# Designing a minibinder against a nicotinamidase-related amidase

The target was an amidase related to nicotinamidase, from Pseudomonadota.

Target sequence, possibly a single domain: MIELLKGFPSNVVAIACHGNVSRQDYDDVLIPAVEKALQSHDKVRMLYEVAPDFTGYDAGAAWEDFKTGMVHFTKWDRIAVITDIEWIAGAVKIFGVFLPSSVRVYPLAEAAQARLWITQAP

Starting binder: SPSVRALARRIKREIRRLKRLLRRLKKRLEDNGDEDSEEAIFIDIFLEVLDQIDDEADSDDEEVVEALAQILQFVKALVKGLEEEIDEKNQ

In silico complex, binder last:
């Protein structure tokens, strides 16, 4: 399940992943939110939280997640990933090197720092 | 060490599987006239990144290979998801 988080500026797409994440969660929640933000902004930001109750991705969901993040790769100003899961953090750190955006990974204990950073003015 | 070399071989195998699937997806886009789409452009960039990771897996520096192993589970997830997406469209 993907929860769209509220209370962020319109150039920030903020989500939390809970339990099992399906391809439908991306199609219904994440992709529309990204497309809406890009209608009003040349550059957008992502806050991507992997919640403590996260169990995994369905078939196709990992590809859809990765494709969504990378298809608009020149449009991301800042990306904050909040996770305690090592393989997610490692993948973000390695692939983040190839993005023109500022990419940071935060542990769940530092979620407040991630939220501050993703909402900071340039 | 032999365990680090085995890890490097696993990284390269999964990278090669992912590259083959991405090439199939790119060919499908080309056959549909979508070769200039953002997805096609991204696939080209991602293939180049995967080539760099494949080369880095040959590193003599065991810390480099162990760092690259952090992506292995993600690459396996992409392979599984992309295989299932391709199979759905072939039905």
């Amino acid at each position: 399940m993907i929860e769209l988080l509220k209370g962020f500026p319109s150039n920030v797409v903020a989500i939390a992943c809970h339990g099992n994440v399906s391809r439908q969660d991306y199609d219904d929640v994440l992709i529309p939110a990204v497309e809406k933000a890009l209608q009003s902004h040349d550059k957008v930001r992502m806050l991507y939280e992997v919640a403590p109750d996260f169990t995994g991705y369905d078939a196709g969901a990992a590809w859809e997640d990765f494709k969504t993040g990378m298809v608009h790769f020149t449009k991301w100003d800042r990306i904050a990933v909040i996770t305690d899961i090592e393989w997610i953090a490692g993948a973000v750190k390695i692939f983040g090197v190839f993005l023109p955006s500022s990419v940071r990974v935060y542990p769940l204990a530092e979620a407040a720092q991630a939220r501050l950073w993703i909402t900071q003015a340039p | 060490s032999p365990s680090v070399r085995a890890l490097a071989r696993r990284i390269k195998r999964e990278i090669r599987r992912l590259k083959r699937l991405l090439r199939r997806l790119k060919k499908r886009l080309e056959d549909n006239g979508d070769e200039d789409s953002e997805e096609a452009i991204f696939i080209d960039i991602f293939l180049e990144v995967l080539d760099q990771i494949d080369d880095e897996a040959d590193s003599d520096d065991e810390e480099v290979v162990e760092a690259l192993a952090q992506i292995l589970q993600f690459v396996k997830a992409l392979v599984k998801g992309l295989e299932e997406e391709i199979d759905e469209k072939n039905q």

Every structure and outcome here is a model's prediction, and none has been checked by experiment.

## The binder's three helices

We began with p.Leu25Tyr + p.Glu38Gln + p.Leu78Gln + p.Glu84Gln, which left the prediction essentially unchanged. These changes touched all three helices, but the model could place neither this design nor the starting binder reliably on the target. The starting binder remained the parent.

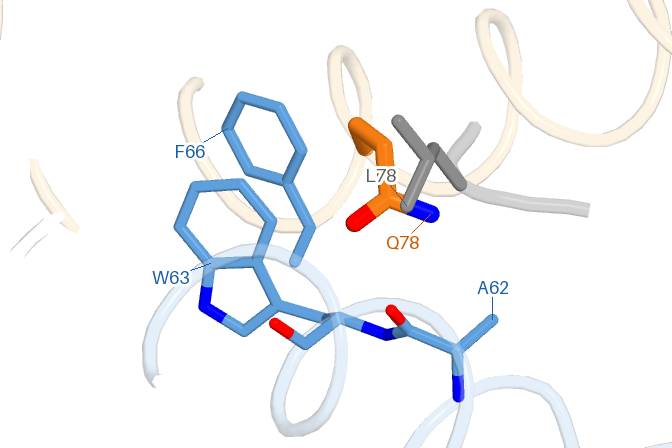
The binder's p.Leu78Gln beside target Ala62, Trp63 and Phe66, with the old side chain gray, the new one orange and target residues blue. In every panel, a dashed line is a polar contact in that particular model; the text follows the consensus of the predictions, so the two can differ.

With p.Phe42Met, on helix 2, the binder was predicted to bind far more tightly. A well-defined complex appeared, with Met42 lying against the target's Trp63, Phe66 and Met70. A slim, flexible methionine may settle among these large residues where a rigid ring could not. This design became the parent.

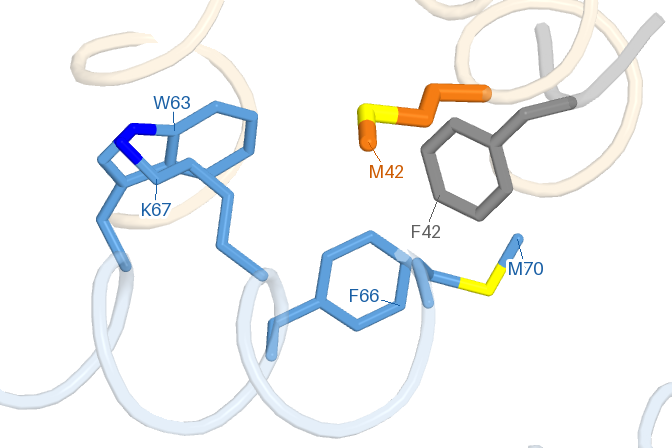
The p.Phe42Met change near target Trp63, Phe66, Lys67 and Met70, with the old binder laid onto the new pose.

Next came p.Ile53Leu + p.Val64Ser + p.Ala67Gly + p.Gly81Asp, and the modelled interaction got much weaker. On helix 3, Gly67 kept little of alanine's contact with the target's Trp87, while Asp81 pressed a charge against the target's Trp63. The binder's Ile45 and Leu78 also lost target Phe98 and Phe95, respectively. Both glycine's poor helix propensity and a carboxylate beside a ring could have hurt, but neither was tested alone.

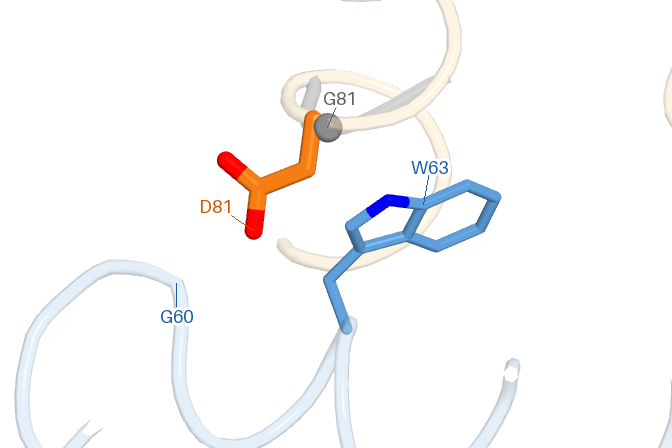
The p.Gly81Asp change beside target Gly60 and Trp63.

The single change p.Gln70Lys was predicted to be tolerated, without displacing the parent. Lysine gave up glutamine's hydrogen bond to the target's Trp87 but still lay against that residue, suggesting that the bond mattered little.

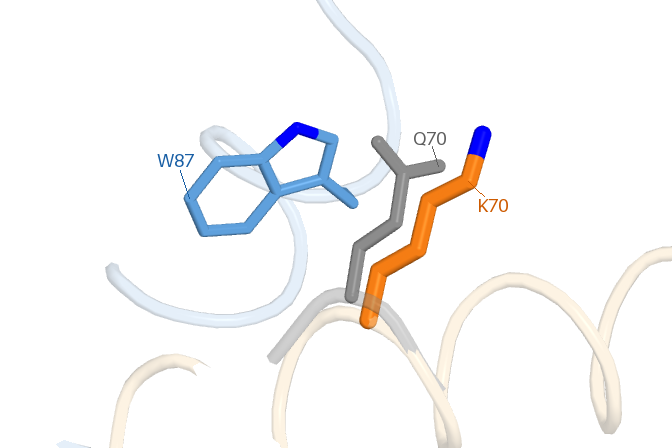
The p.Gln70Lys change next to target Trp87.

On helix 1, p.Leu21Ile came out level in the prediction and was not kept. Neither side chain made lasting contact with the target, and small shifts elsewhere had no net effect.

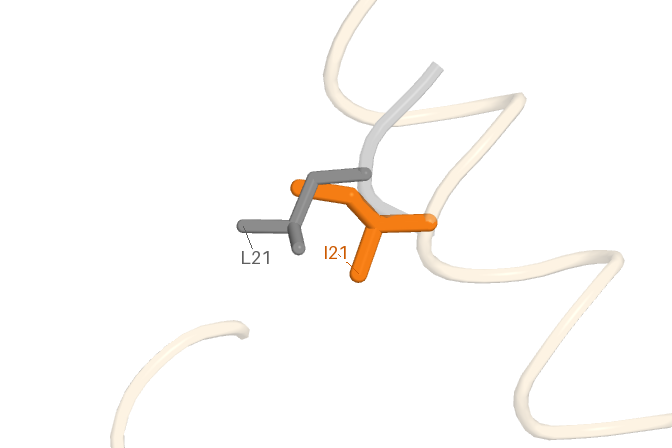
The p.Leu21Ile change, with no target residue near enough to be drawn.

## The target's hydrophobic face and Glu86

Along helix 2, p.Met42Val + p.Glu48Leu + p.Val49Ile + p.Gln52Ile made no real difference to predicted binding. Val42 held the target's Trp63 and Phe66 but fell short of its Met70. Leu48 and Ile49 kept their predecessors' partners among target Ile94, Phe95 and Phe98, and Ile52 added Phe98. The extra hydrophobicity brought no net gain, so the parent stayed.

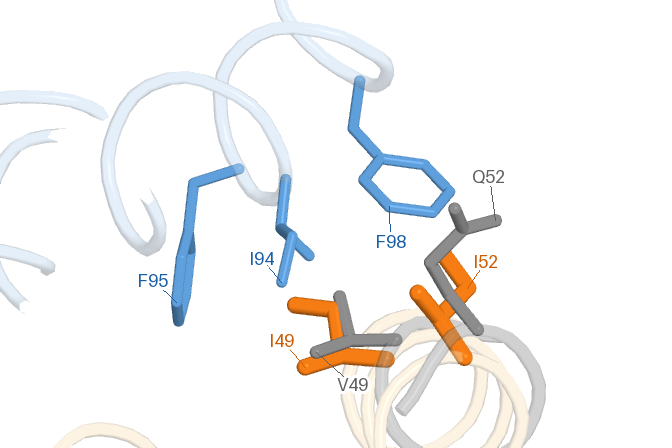
The p.Val49Ile and p.Gln52Ile changes facing target Ile94, Phe95 and Phe98.

Then p.Leu78Lys was predicted to be severely damaging. From helix 3, leucine had nestled among the target's Ala62, Trp63, Phe66 and Phe95; with lysine, the model no longer found a reliable pose. The likely reason was the cost of taking a charged group out of water and into such an oily pocket.

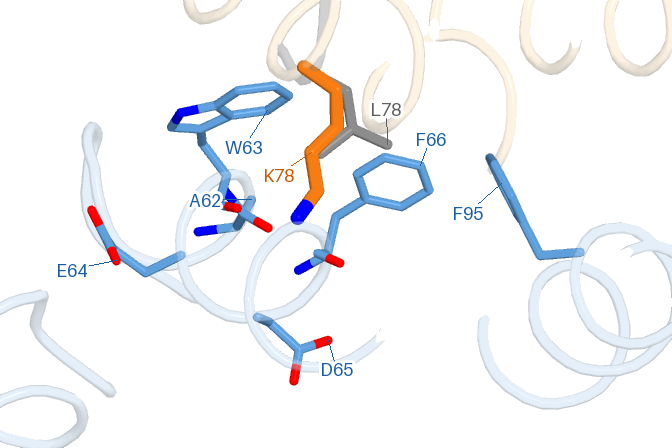
The p.Leu78Lys variant laid onto the earlier pose, near target Ala62, Trp63, Glu64, Asp65, Phe66 and Phe95.

The combination p.Ile41His + p.Glu56Gln + p.Glu63Arg + p.Glu88Ala came out ahead in the prediction. The binder's Glu63 had sat near the target's Glu86, negative against negative, whereas arginine brushed it with the opposite charge. Binder positions 41 and 88 had no stable target contact, and 56 only grazed target Ile94, before and after. Relief of repulsion was a plausible explanation, though no change was isolated. All four were carried forward.

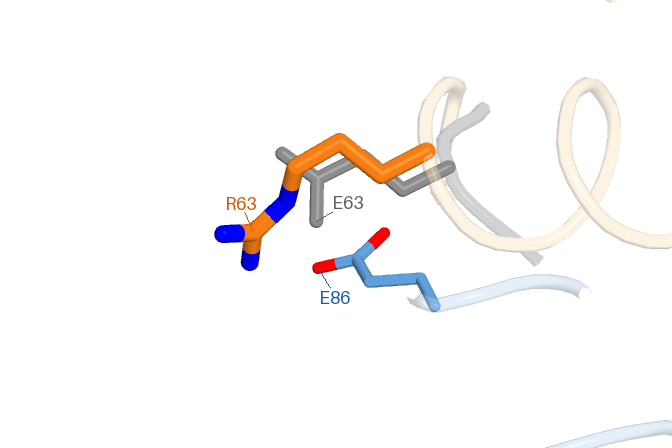
The p.Glu63Arg change near target Glu86.

For p.Glu48Asp + p.Gln56Met + p.Ala67Ile + p.Gln70Met, the modelled interaction stayed much the same. Met56 met the target's Ile94 more fully, Ile67 reached its Glu86 as well as Trp87, and the binder's new Met70 kept Trp87 without a hydrogen bond. Asp48 still touched target Phe98, but the binder's Ile45 lost that ring and Leu78 lost target Phe95. Gains and losses may have cancelled, and the parent was retained.

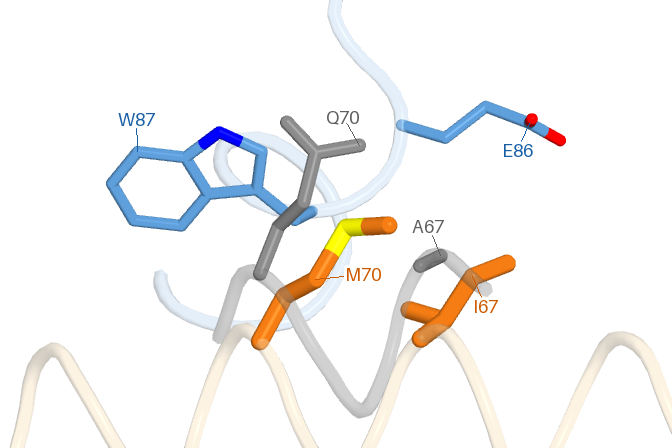
The p.Ala67Ile and p.Gln70Met changes beside target Glu86 and Trp87.

## Around the target's Phe66 and Trp87

Back on helix 2, p.Phe46Leu was predicted to bind more tightly. Leucine touched the same target residues as phenylalanine, Phe66 and Phe95, while its neighbours gained contacts: Met42 with target Lys67, Ile45 with target Phe66 and Gln52 with target Ile94. Although the binder's Leu78 lost target Trp63, the smaller side chain perhaps let helix 2 seat better. This became the parent.

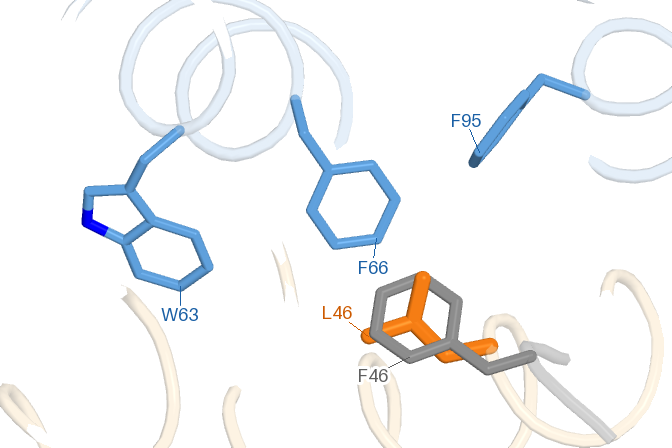
The p.Phe46Leu change near target Trp63, Phe66 and Phe95.

Next door, p.Ile45Thr was predicted to be tolerated. Threonine preserved isoleucine's contacts with the target's Phe66, Met70 and Phe98, probably because it shares the branched shape and retains a methyl group. The parent kept Ile45.

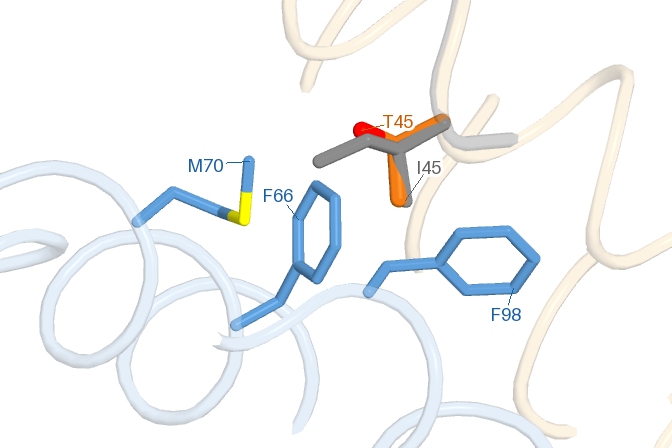
The p.Ile45Thr change among target Phe66, Met70 and Phe98.

With p.Arg63Gln, the prediction hardly moved, and the parent stayed. By now the binder's Arg63 formed a salt bridge with the target's Glu86, while glutamine made no persistent contact. The bridge thus seemed dispensable. If this position had helped earlier, removing the glutamate probably counted for more than adding a positive charge.

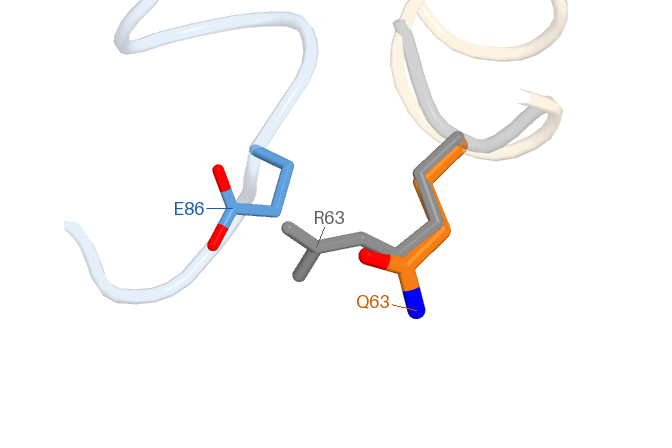
The p.Arg63Gln change near target Glu86.

The design carrying p.Gln52Leu + p.Ala77Ser + p.Leu82Phe + p.Glu85Arg fell far behind in the prediction. On helix 3, Glu85 had paired with the target's Lys67; arginine paired with target Glu64 instead, but also approached the like charge of target Arg23. Ser77 only skimmed target Ala59, where alanine had packed, and Phe82 put a bulkier group against target Trp63. Leu52 added target Phe98. The charge reversal was one suspect among several.

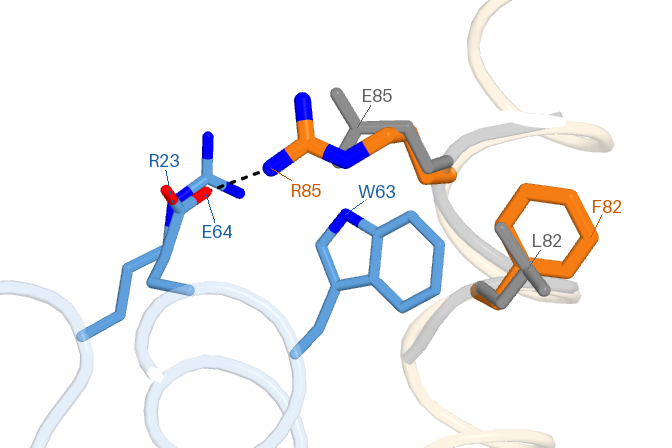
The p.Glu85Arg and p.Leu82Phe changes near target Arg23, Trp63 and Glu64, with the old binder laid onto the new pose.

On this parent, p.Gln70Lys again left predicted binding about the same and was set aside. Glutamine no longer had its hydrogen bond here, so one long side chain simply replaced another against the target's Trp87.

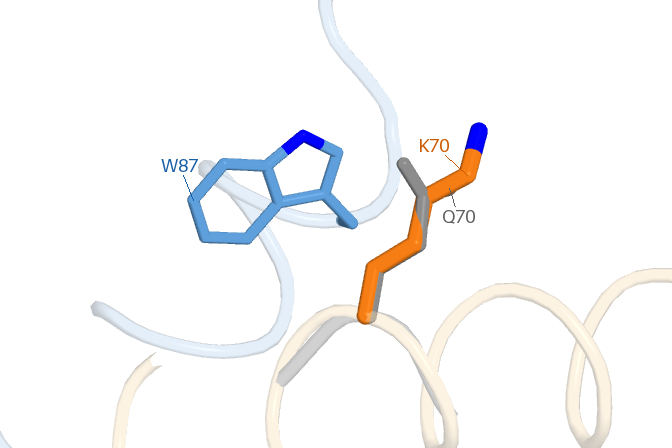
The p.Gln70Lys change against target Trp87.

## Where helices 2 and 3 meet the target

With p.Met42Trp + p.Val49Thr + p.Phe74Tyr + p.Glu85Tyr, the binder was predicted to bind more weakly. Trp42 reached the target's Val71 but lost its Lys67, Thr49 lost target Phe98, and Tyr85 could not keep the salt bridge to target Lys67. Tyr74 gained a hydrogen bond to target Asp65, which evidently did not rescue the set. A large ring at 42 recalled the starting phenylalanine, but the blame could not be assigned to it alone.

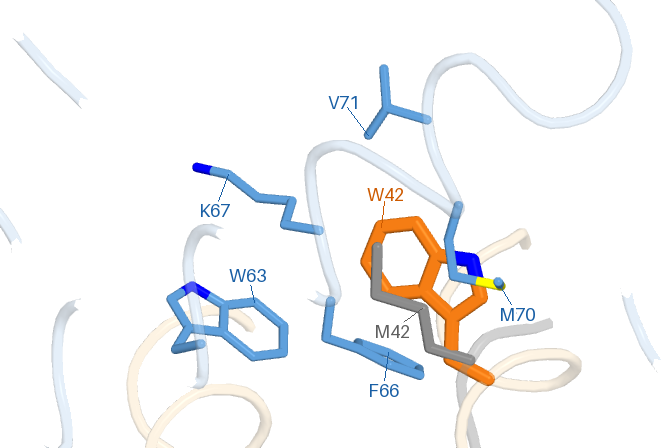
The p.Met42Trp change among target Trp63, Phe66, Lys67, Met70 and Val71.

The modelled interaction got far weaker with p.Ile45Asp. Of isoleucine's target partners, aspartate kept Phe98 and lost Phe66 and Met70, and the binder's Met42 lost that methionine too. Since threonine had been tolerated, the trouble was probably a full charge on a nonpolar surface, together with the loss of the branched shape.

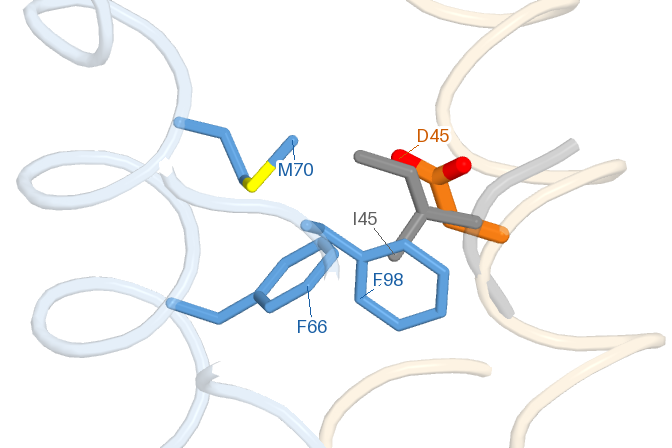
The p.Ile45Asp change near target Phe66, Met70 and Phe98.

On helix 3, p.Leu78Ile was predicted to be advantageous. Isoleucine kept the target's Ala62, Phe66 and Phe95 and regained its Trp63, while the binder's Phe74 traded target Phe95 for Tyr57. As the two side chains are isomers, the gain probably came from a shape that better matched the pocket. This design took over as parent.

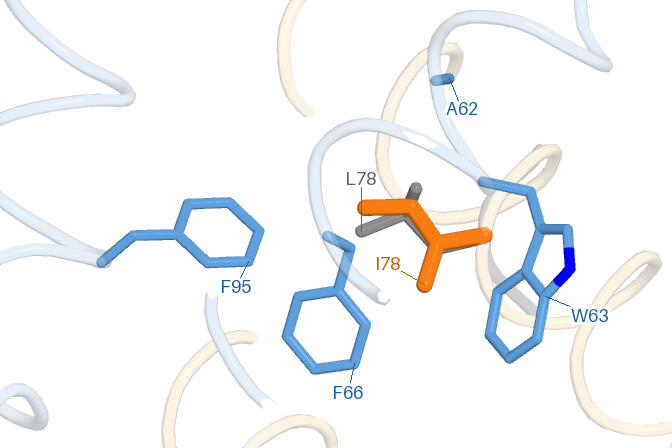
The p.Leu78Ile change among target Ala62, Trp63, Phe66 and Phe95.

Applied to that parent, p.Gln70Lys came out neither ahead nor behind in the prediction. Lysine rested on the target's Trp87 as glutamine had, and a new contact between the binder's His41 and the target's Met70 brought no evident benefit. Gln70 stayed.

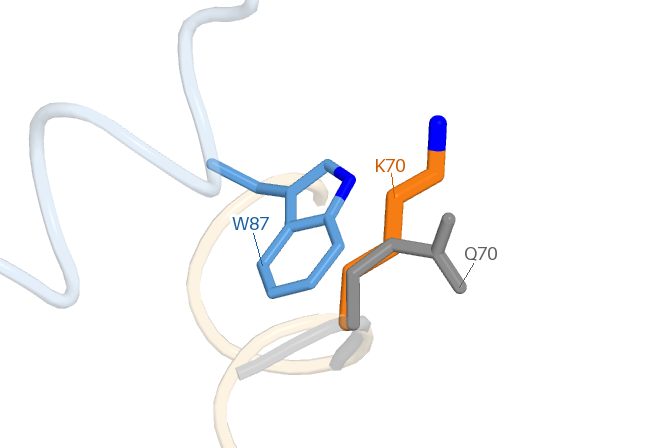
The p.Gln70Lys change alongside target Trp87.

## The whole interface

The best design carried p.Ile41His + p.Phe42Met + p.Phe46Leu + p.Glu56Gln + p.Glu63Arg + p.Leu78Ile + p.Glu88Ala. It was predicted to bind far more tightly than the starting binder, through a confidently modelled interface.

Final binder: SPSVRALARRIKREIRRLKRLLRRLKKRLEDNGDEDSEEAHMIDILLEVLDQIDDQADSDDERVVEALAQILQFVKAIVKGLEEEIDAKNQ

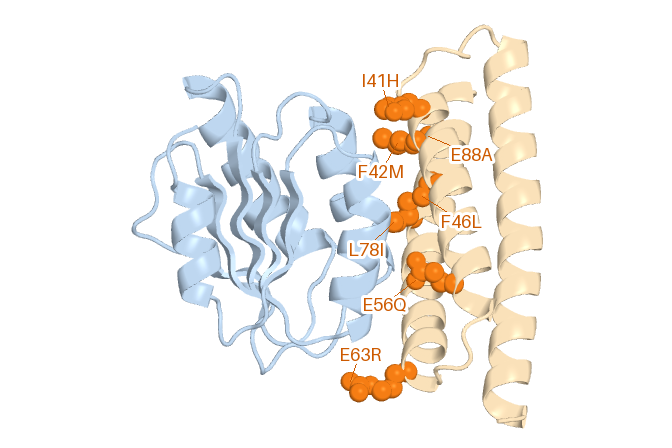
The whole final complex, with the target pale blue, the binder pale orange and side chains that differ from the start as orange spheres.

The predictions favored covering the target's aromatic-rich face with medium-sized nonpolar side chains from helices 2 and 3. On helix 2, that meant methionine at 42 against target Trp63, Phe66 and Met70, and leucine rather than phenylalanine at 46. Position 45 took a branched, uncharged residue, and Val49 covered target Ile94, Phe95 and Phe98.

On helix 3, they favored isoleucine at 78, between target Ala62, Trp63, Phe66 and Phe95. The binder's Ala67, Ile71 and Phe74 lay against target Trp87, and its Leu82 and Glu85 against target Trp63, with Glu85 also pairing with target Lys67. None of these supporting residues was tested alone. The edge appeared more forgiving: binder position 70 accepted glutamine or lysine, and 63 arginine or glutamine.

Above all, the predictions argued against a charge in the hydrophobic patch, such as aspartate at 45 or lysine at 78, and against the original phenylalanine at 42. More tentatively, they favored keeping acidic residues away from the target's Glu86 and retaining one opposite its Lys67.